Biochemist: The target is the ECF-subfamily RNA polymerase sigma-24 subunit from Alphaproteobacteria.

Target sequence: MSLVEEQLGGLMRKSLAGDAGAYRVLLGELGVLLHRYFARRLGRDSADVEDLVQDTLMAVHAKRATYDVDQPFTVWIHAIARYKLIDHARYRRIRVTVPLEEDEAVFASDEVEAAMARRDLDAMLDTLPAQPRTLIREVKIEGRSIAETAEKTGLSEAAVKVGVHRGLKALAARFGGAKHP

Starting minibinder: PIDEGLSFDENYAIYRRRSGSENIALLMMLVVIISLGLSDEVAEISDTAASPAEERAMLRAAYERYLARRR

Predicted complex (target, then binder):
Amino acid sequence: MSLVEEQLGGLMRKSLAGDAGAYRVLLGELGVLLHRYFARRLGRDSADVEDLVQDTLMAVHAKRATYDVDQPFTVWIHAIARYKLIDHARYRRIRVTVPLEEDEAVFASDEVEAAMARRDLDAMLDTLPAQPRTLIREVKIEGRSIAETAEKTGLSEAAVKVGVHRGLKALAARFGGAKHP
Amino acid sequence: PIDEGLSFDENYAIYRRRSGSENIALLMMLVVIISLGLSDEVAEISDTAASPAEERAMLRAAYERYLARRR
Repeated sequence: MSLVEEQLGGLMRKSLAGDAGAYRVLLGELGVLLHRYFARRLGRDSADVEDLVQDTLMAVHAKRATYDVDQPFTVWIHAIARYKLIDHARYRRIRVTVPLEEDEAVFASDEVEAAMARRDLDAMLDTLPAQPRTLIREVKIEGRSIAETAEKTGLSEAAVKVGVHRGLKALAARFGGAKHP
Repeated sequence: PIDEGLSFDENYAIYRRRSGSENIALLMMLVVIISLGLSDEVAEISDTAASPAEERAMLRAAYERYLARRR
């Protein structure tokens, strides 16, 4: 099961059980994914992208009660998005820039998304000195305890804690902050 | 990226989906929360939490207190 399927399917199931917060998160996530999906096919600066995102979200909302929870959610969403794109392209007589046969990978390609995100994470960590970088990888990424990390690295537990915290502060100074347009 | 119009859980879910890792998502939330000026709280949480689930709950509380002060 893809990571996109695991997350979005879970949010959808919570939403159908009445969790309005889960539904709001789901729609936000879908908005981001749909924007990327349509922008790739129509061009990033196309005014039609926002219209298609809104149309597709409206269709998802209208049809959500008919979603079969035994079917992959990402397959269901992709079918709606693809239909809206084809219908729009026909109406506007525009060329879709990515062949439809390659189209299915966008929502099912968690491995590609994870690899790109991991590459970006590795680049962030490479800005740190070697010791804080190693300590963050062991403790925060691999999930080792402070004690296990201290034993593995030959440092005291206090030195491990300080190194992790300094590394986090350095990352925060360089890459932290709220997303702004 | 953190959206201050979203809860901790909503922001965390975005990072988890993009990274495919609960641990990486927590790391990203830690980095952002420290950048908001809460580095001492993050250090205390790291010293106190017994599990990733407990750490996430404590970070959630710290972030939600931060948001409440801004309202």

Structural biologist: All structures and binding effects we discuss are computed predictions, not experimental measurements.

Biochemist: Is Val31→Phe worth making in the binder?

Structural biologist: Val31, on helix 2, rests against the target's Leu171 and Ala172. Probably not, since binding is predicted to fall. The mutant has no reliable docked position, and my inference is that a phenyl ring is too bulky for this hydrophobic spot. We keep valine.

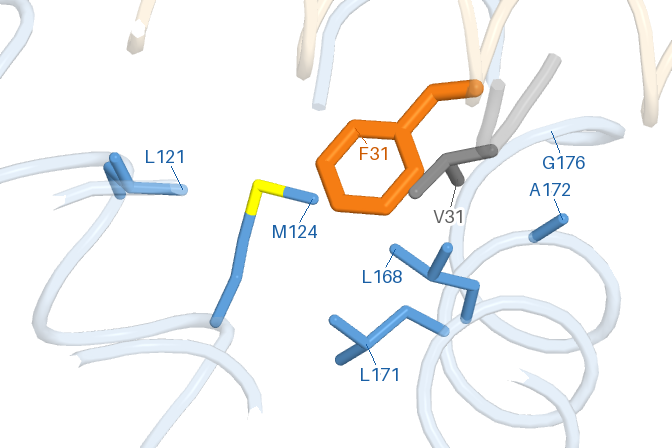
Val31→Phe near the target's Leu171 and Ala172, with the old side chain gray, the new one orange and target residues blue. In every panel, a dashed line is a polar contact in that particular model; the discussion ignores those that don't recur across predictions.

Biochemist: Up, down or flat: binding after Arg17→Gln/Asp47→Gln?

Structural biologist: Arg17, on helix 1, touches the target's Gln7 and Leu33 and sits near its like-charged Arg36. Asp47, on helix 3, forms a salt bridge with target Lys161. The prediction is flat. The binder shifts, Gln17 has no lasting contact, and Gln47 still leans on Lys161. Relieved repulsion might offset the lost bridge, or neither may matter much.

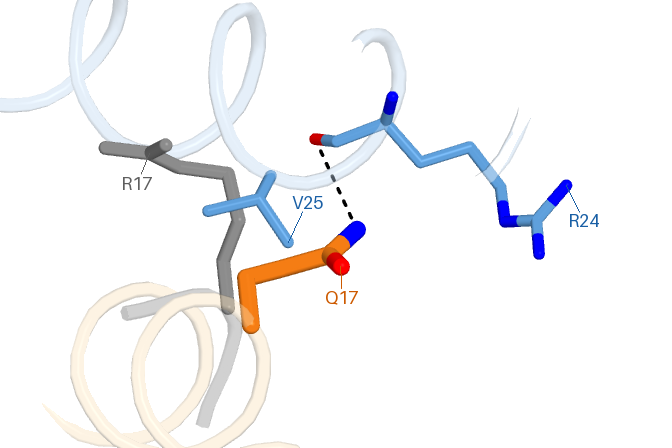
Arg17→Gln near target Arg24 and Val25, with the parent overlaid on the new pose.

Biochemist: Is Ile24→Leu/Val31→Tyr better than the parent sequence, worse or the same?

Structural biologist: Both sit on helix 2, Ile24 against target Leu121 and Val31 against Leu171 and Ala172. The mutant is predicted to be far worse, with no dependable placement. Another aromatic ring at 31 is the natural suspect, but I can't separate its effect from that of Leu24.

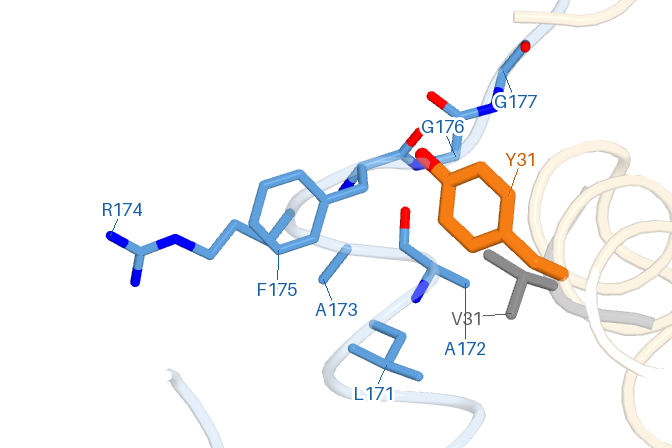
Val31→Tyr overlaid on the parent's pose, near target Leu171, Ala172 and Phe175.

Biochemist: Ala13, on binder helix 1, has no stable contact with the target. True or false: Ala13→Gln weakens binding.

Structural biologist: False; it is predicted to bind just as well. Gln13 finds no partner either, which probably explains the tolerance. The binder moves and brings its Ser35 against target Ala172, without apparent benefit.

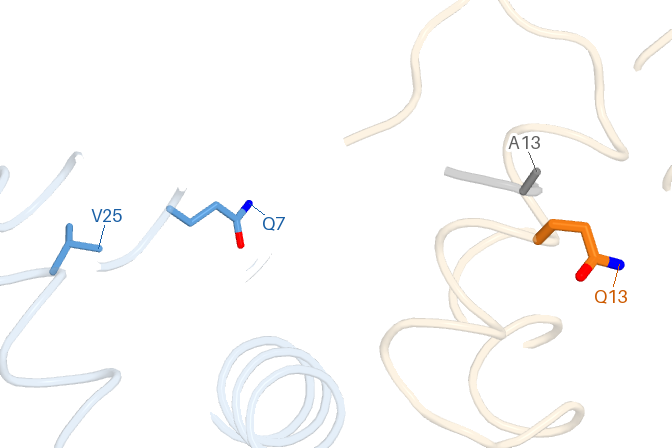
Ala13→Gln with the target's Gln7 and Val25.

Biochemist: Arg18, on the same helix, only grazes the target's Glu113, Ala114 and Ala117. Is Arg18→Lys worthwhile?

Structural biologist: Not for binding; no change is expected. The pose adjusts, but lysine brushes the same residues. It keeps the positive charge on a long, flexible side chain, so this edge of the interface probably sees little difference.

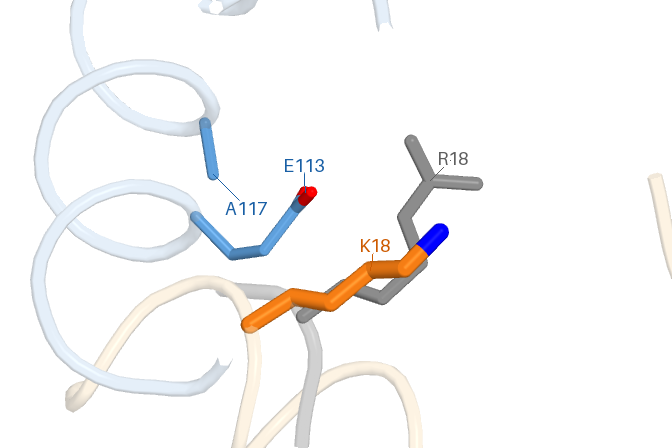
Arg18→Lys beside target Glu113 and Ala117.

Biochemist: Does binding go up, go down or stay flat with Arg18→Lys/Leu27→Gln?

Structural biologist: Arg18 makes those glancing contacts, while Leu27, on helix 2, nestles against the target's Ile136, Lys140 and Ile141. Predicted binding goes sharply down, and no convincing complex emerges. Since Arg18→Lys alone is neutral, Gln27 is the likely cause. Burying an amide among hydrocarbon side chains costs it hydrogen bonds to water.

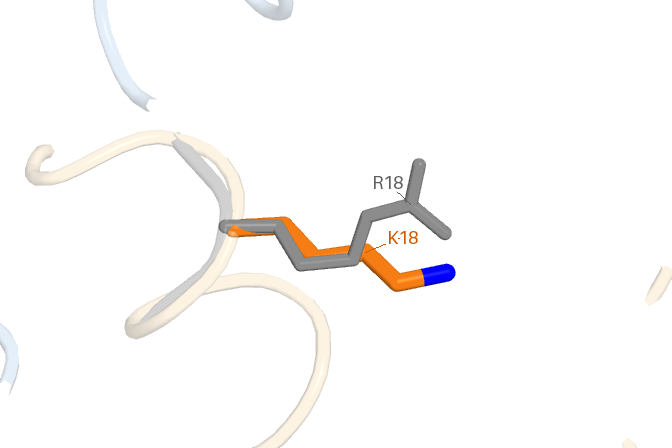
Arg18→Lys overlaid on the parent's pose, with no target residue near enough to draw.

Biochemist: How does Asn23→Trp/Val31→Phe compare with the parent sequence: better, worse or the same?

Structural biologist: Asn23, on helix 2, touches target Ile141 and hydrogen-bonds to its backbone, and Val31 meets Leu171 and Ala172. The prediction is far worse, with no trustworthy pose. The drop exceeds that for Phe31 alone, suggesting that tryptophan adds harm, perhaps through its bulk or the loss of that hydrogen bond.

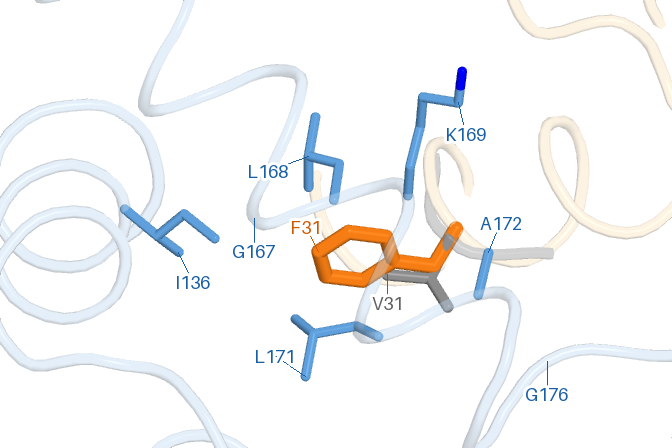
Val31→Phe overlaid on the parent's pose, near target Leu168, Leu171 and Ala172.

Biochemist: Glu55, on binder helix 4, forms a salt bridge with target Lys140. True or false: with Glu55→Gln, the binder no longer binds as well.

Structural biologist: False; modelled binding is about the same. Gln55 only skims Lys140. As the binder resettles, its Leu30 moves from Lys140 to target Leu168, and its Ser35 meets Ala172. The bridge seems dispensable here, perhaps because the new packing compensates.

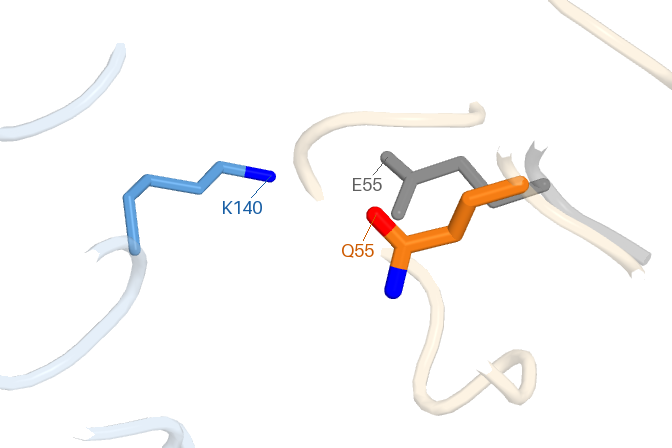
Glu55→Gln and target Lys140, with the parent overlaid on the new pose.

Biochemist: Would Ile14→Thr/Ser39→Glu be worth it?

Structural biologist: Ile14, on helix 1, lies against target Glu29, and Ser39, on helix 3, just reaches His165 and Lys169. No change in binding is expected, so no. In a shifted pose, Glu39 forms a salt bridge with Lys169, but binder Ile34 loses that lysine and Thr14 has no regular partner. The gain and losses may cancel.

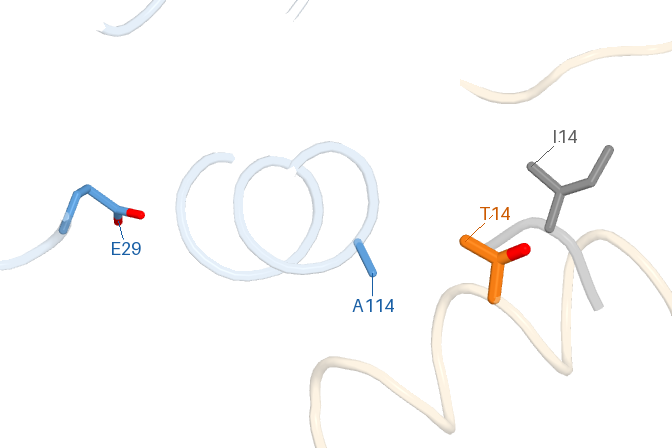
Ile14→Thr with target Glu29 and Ala114.

Biochemist: Binder Ile24 sits against target Leu121. Up, down or flat after Ile24→Glu?

Structural biologist: Flat, by prediction. Glu24 still touches Leu121, plausibly through the methylene groups below its charge. The binder shifts, its Leu27 gaining Leu121 and its Ile34 losing Lys169. The starting design remains the parent sequence.

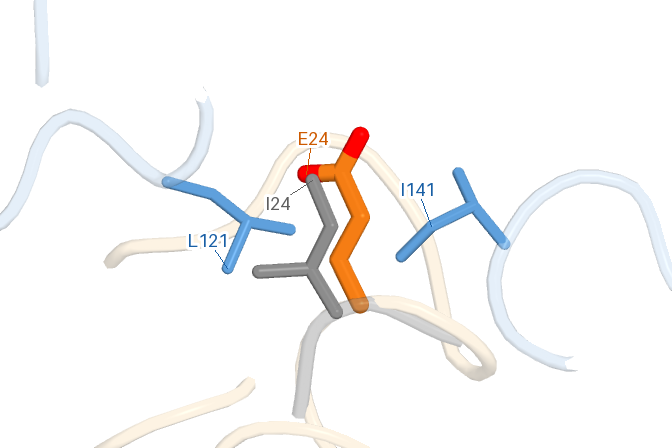
Ile24→Glu near target Leu121 and Ile141, with the parent overlaid on the new pose.

Biochemist: Val32, on binder helix 2, has no consistent target contact. Is Val32→Asn better, worse or the same?

Structural biologist: Predicted binding is better, and this becomes the parent sequence. Asn32 lightly touches the target's Phe175, Gly176 and Gly177, where a helix gives way to a loop, and binder Pro1 now meets Gly177. An amide may suit the exposed backbone there better than valine does, though such light contacts only partly explain the gain.

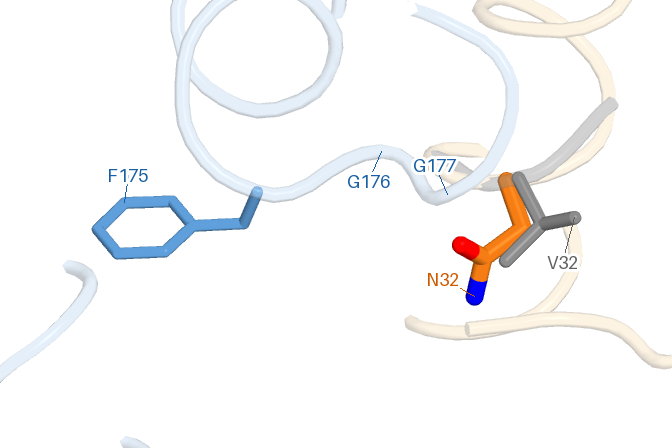
Val32→Asn near target Phe175, Gly176 and Gly177, with the previous binder overlaid on the new pose.

Biochemist: Neither Glu4, in a binder loop, nor Glu10, on helix 1, engages the target steadily. True or false: Glu4→Lys/Glu10→Arg binds less well than the new parent sequence.

Structural biologist: False; it is expected to bind about as well. Neither new residue finds a partner, so these charge reversals probably lie too far out to matter. Binder Pro1 leaves target Gly177 at no evident cost.

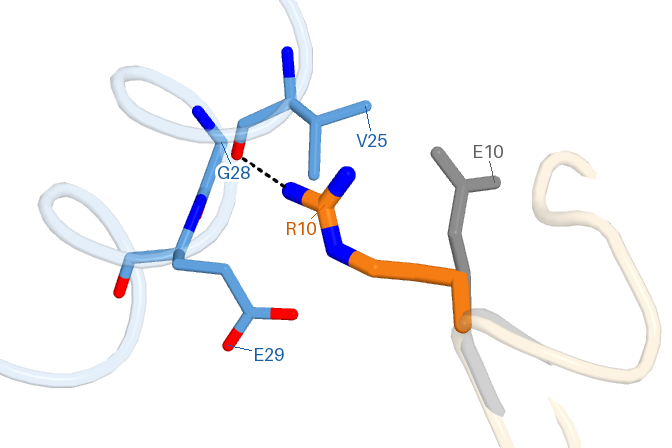
Glu10→Arg near target Val25, Gly28 and Glu29, with the parent overlaid on the new pose.

Biochemist: What about Ser7→Gln/Val31→Met? Worth making?

Structural biologist: Ser7 is a loop residue with no settled contact, and Val31 sits against target Leu171 and Ala172. Probably not; weaker binding is predicted. Met31 keeps Leu171 but trades Ala172 for target Met124. The binder moves, its Ser46 hydrogen-bonding to Lys140, its Asp47 resting on Lys161 and its Pro1 leaving Gly177. A longer side chain at 31 may displace the helix, consistent with the aromatic mutants, though Met31 isn't isolated here.

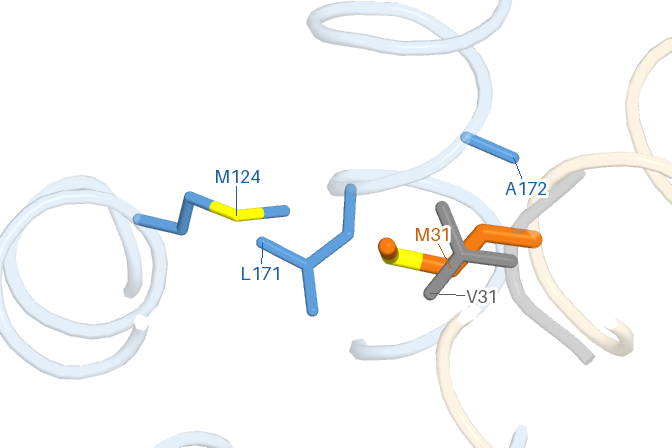
Val31→Met among target Met124, Leu171 and Ala172, with the parent overlaid on the new pose.

Biochemist: Binder Leu27 contacts target Ile136, Lys140 and Ile141. Is binding up, down or flat with Leu27→Phe?

Structural biologist: Computed binding is flat, so leucine stays. The ring loses Lys140, keeps both isoleucines and reaches the target's Leu121, Met124, Leu125, Leu168 and Leu171, while binder Ile24 gains Ile141. The pocket apparently has room, but leucine may already supply the hydrophobic burial it needs.

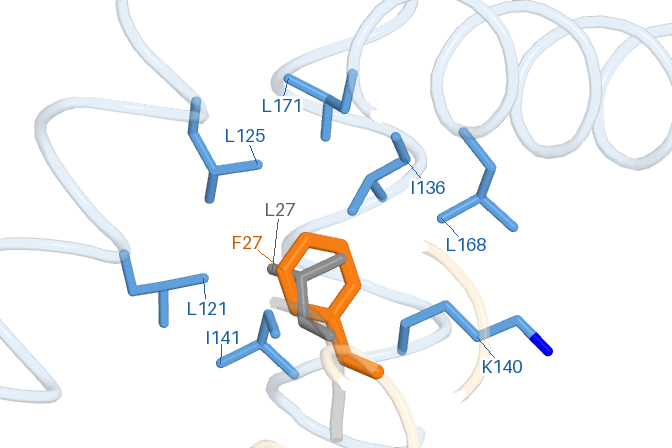
Leu27→Phe among target Leu121, Leu125, Ile136, Ile141, Leu168 and Leu171.

Biochemist: Is Ser19→Tyr/Leu30→Asp better than the parent sequence, worse or the same?

Structural biologist: Ser19, on helix 1, brushes target Ala114 and Ala117. Leu30, on helix 2, lies against Lys140 and Leu168. The mutant is predicted to be far better and becomes the parent sequence. Tyr19 settles on Ala117, and Asp30 forms a salt bridge with Lys140 while retaining Leu168. Binder Ile24 gains Ile141, Ser35 hydrogen-bonds to the backbone of target Ala172, and Pro1 loses Gly177. The ring plausibly covers a small hydrophobic patch while the carboxylate complements the lysine, but I can't divide the credit.

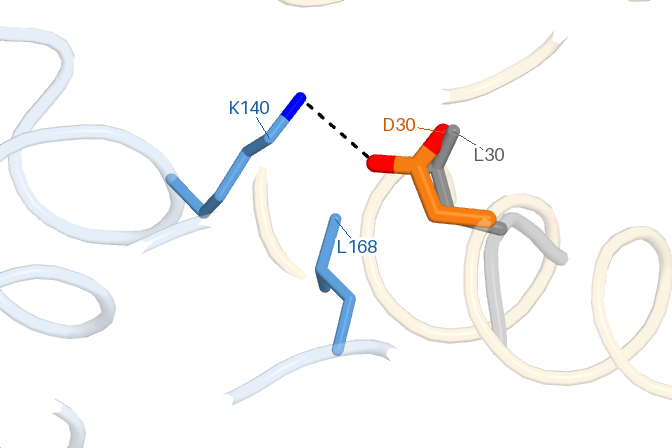
Leu30→Asp with target Lys140 and Leu168.

Biochemist: True or false: with Tyr19→Arg/Asn32→Leu, the binder no longer matches that parent sequence.

Structural biologist: In the parent, Tyr19 covers target Ala117 and Asn32 now hydrogen-bonds to the backbone of Gly177. True; it is predicted to bind far less well. Arg19 hydrogen-bonds to the target backbone at Ala117 and Pro181, but Leu32 disengages. The binder shifts, its Ile24 losing Arg118 and Ile141 and its Ser35 losing the bond to Ala172. Leucine's side chain cannot hydrogen-bond and arginine lacks an aromatic ring, so either could contribute.

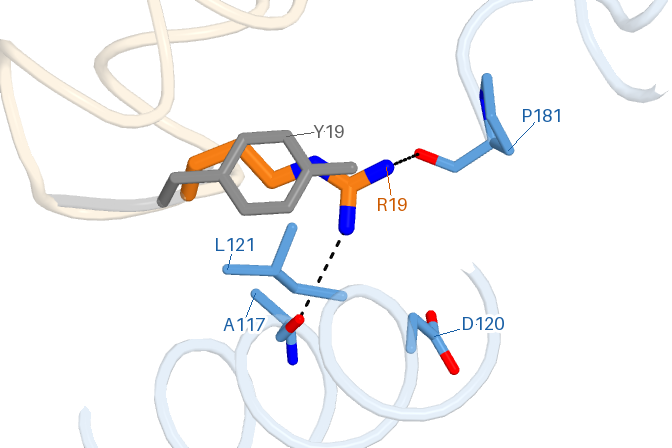
Tyr19→Arg near target Ala117, Asp120, Leu121 and Pro181, with the parent overlaid on the new pose.

Biochemist: Is there anything to gain from Tyr19→Phe/Ile24→Gly?

Structural biologist: Tyr19 rests on target Ala117, and Ile24 on Arg118, Leu121 and Ile141. Probably not; binding is predicted to fall. Phe19 turns to Leu121, Gly24 scarcely reaches Leu121 and Ile141, and the binder's Leu27 and Ile34 lose Ile141 and Lys169, respectively. Unlike the glutamate tolerated earlier, glycine offers no side chain for packing and tends to loosen helices. That may explain the loss, although the missing tyrosine hydroxyl could also matter.

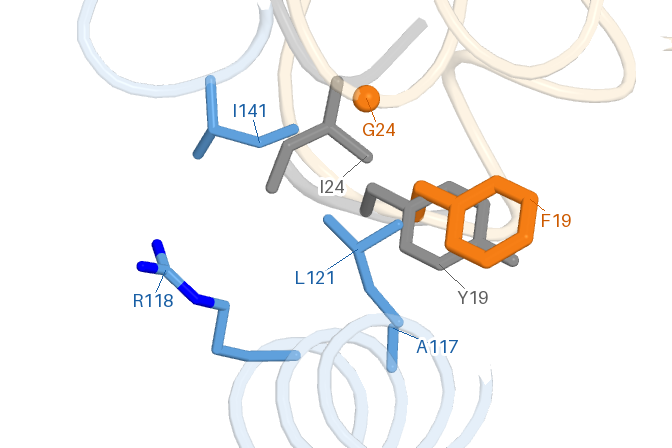
Tyr19→Phe/Ile24→Gly with target Ala117, Arg118, Leu121 and Ile141.

Biochemist: Which design comes out best overall?

Structural biologist: The one carrying Ser19→Tyr/Leu30→Asp/Val32→Asn. It is predicted to bind far better than the start, with a confidently modelled interface.

Its sequence: PIDEGLSFDENYAIYRRRYGSENIALLMMDVNIISLGLSDEVAEISDTAASPAEERAMLRAAYERYLARRR

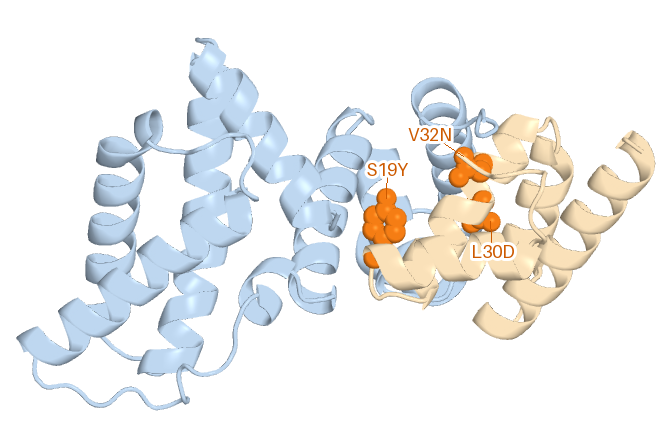
The final complex, with the target pale blue, the binder pale orange and side chains that differ from the start as orange spheres.

Biochemist: So what does this target want from a binder?

Structural biologist: The predictions favor a hydrophobic face on binder helix 2. Ile24, Leu27, Met28, Val31 and Ile34 cover a target surface that includes Leu121, Met124, Ile136, Ile141, Leu168, Leu171 and Ala172. Position 27 accepts leucine or phenylalanine, whereas 31 does best with compact valine. Position 24 tolerates glutamate but seems to need a side chain.

Around that face, they favor polar groups with specific partners. Binder Asn23, Asn32 and Ser35 hydrogen-bond to the target backbone at Ile141, Gly177 and Ala172, respectively. Binder Asp30, Ser46 and Glu55 gather around target Lys140, with Asp30 favored jointly with Tyr19, which covers Ala117.

They argue against larger residues at binder position 31 and glutamine at 27. Less certainly, because the mutations come in pairs, they disfavor tryptophan at 23, glycine at 24, and giving up Tyr19 and Asn32. Charge changes far from this core offer little predicted benefit.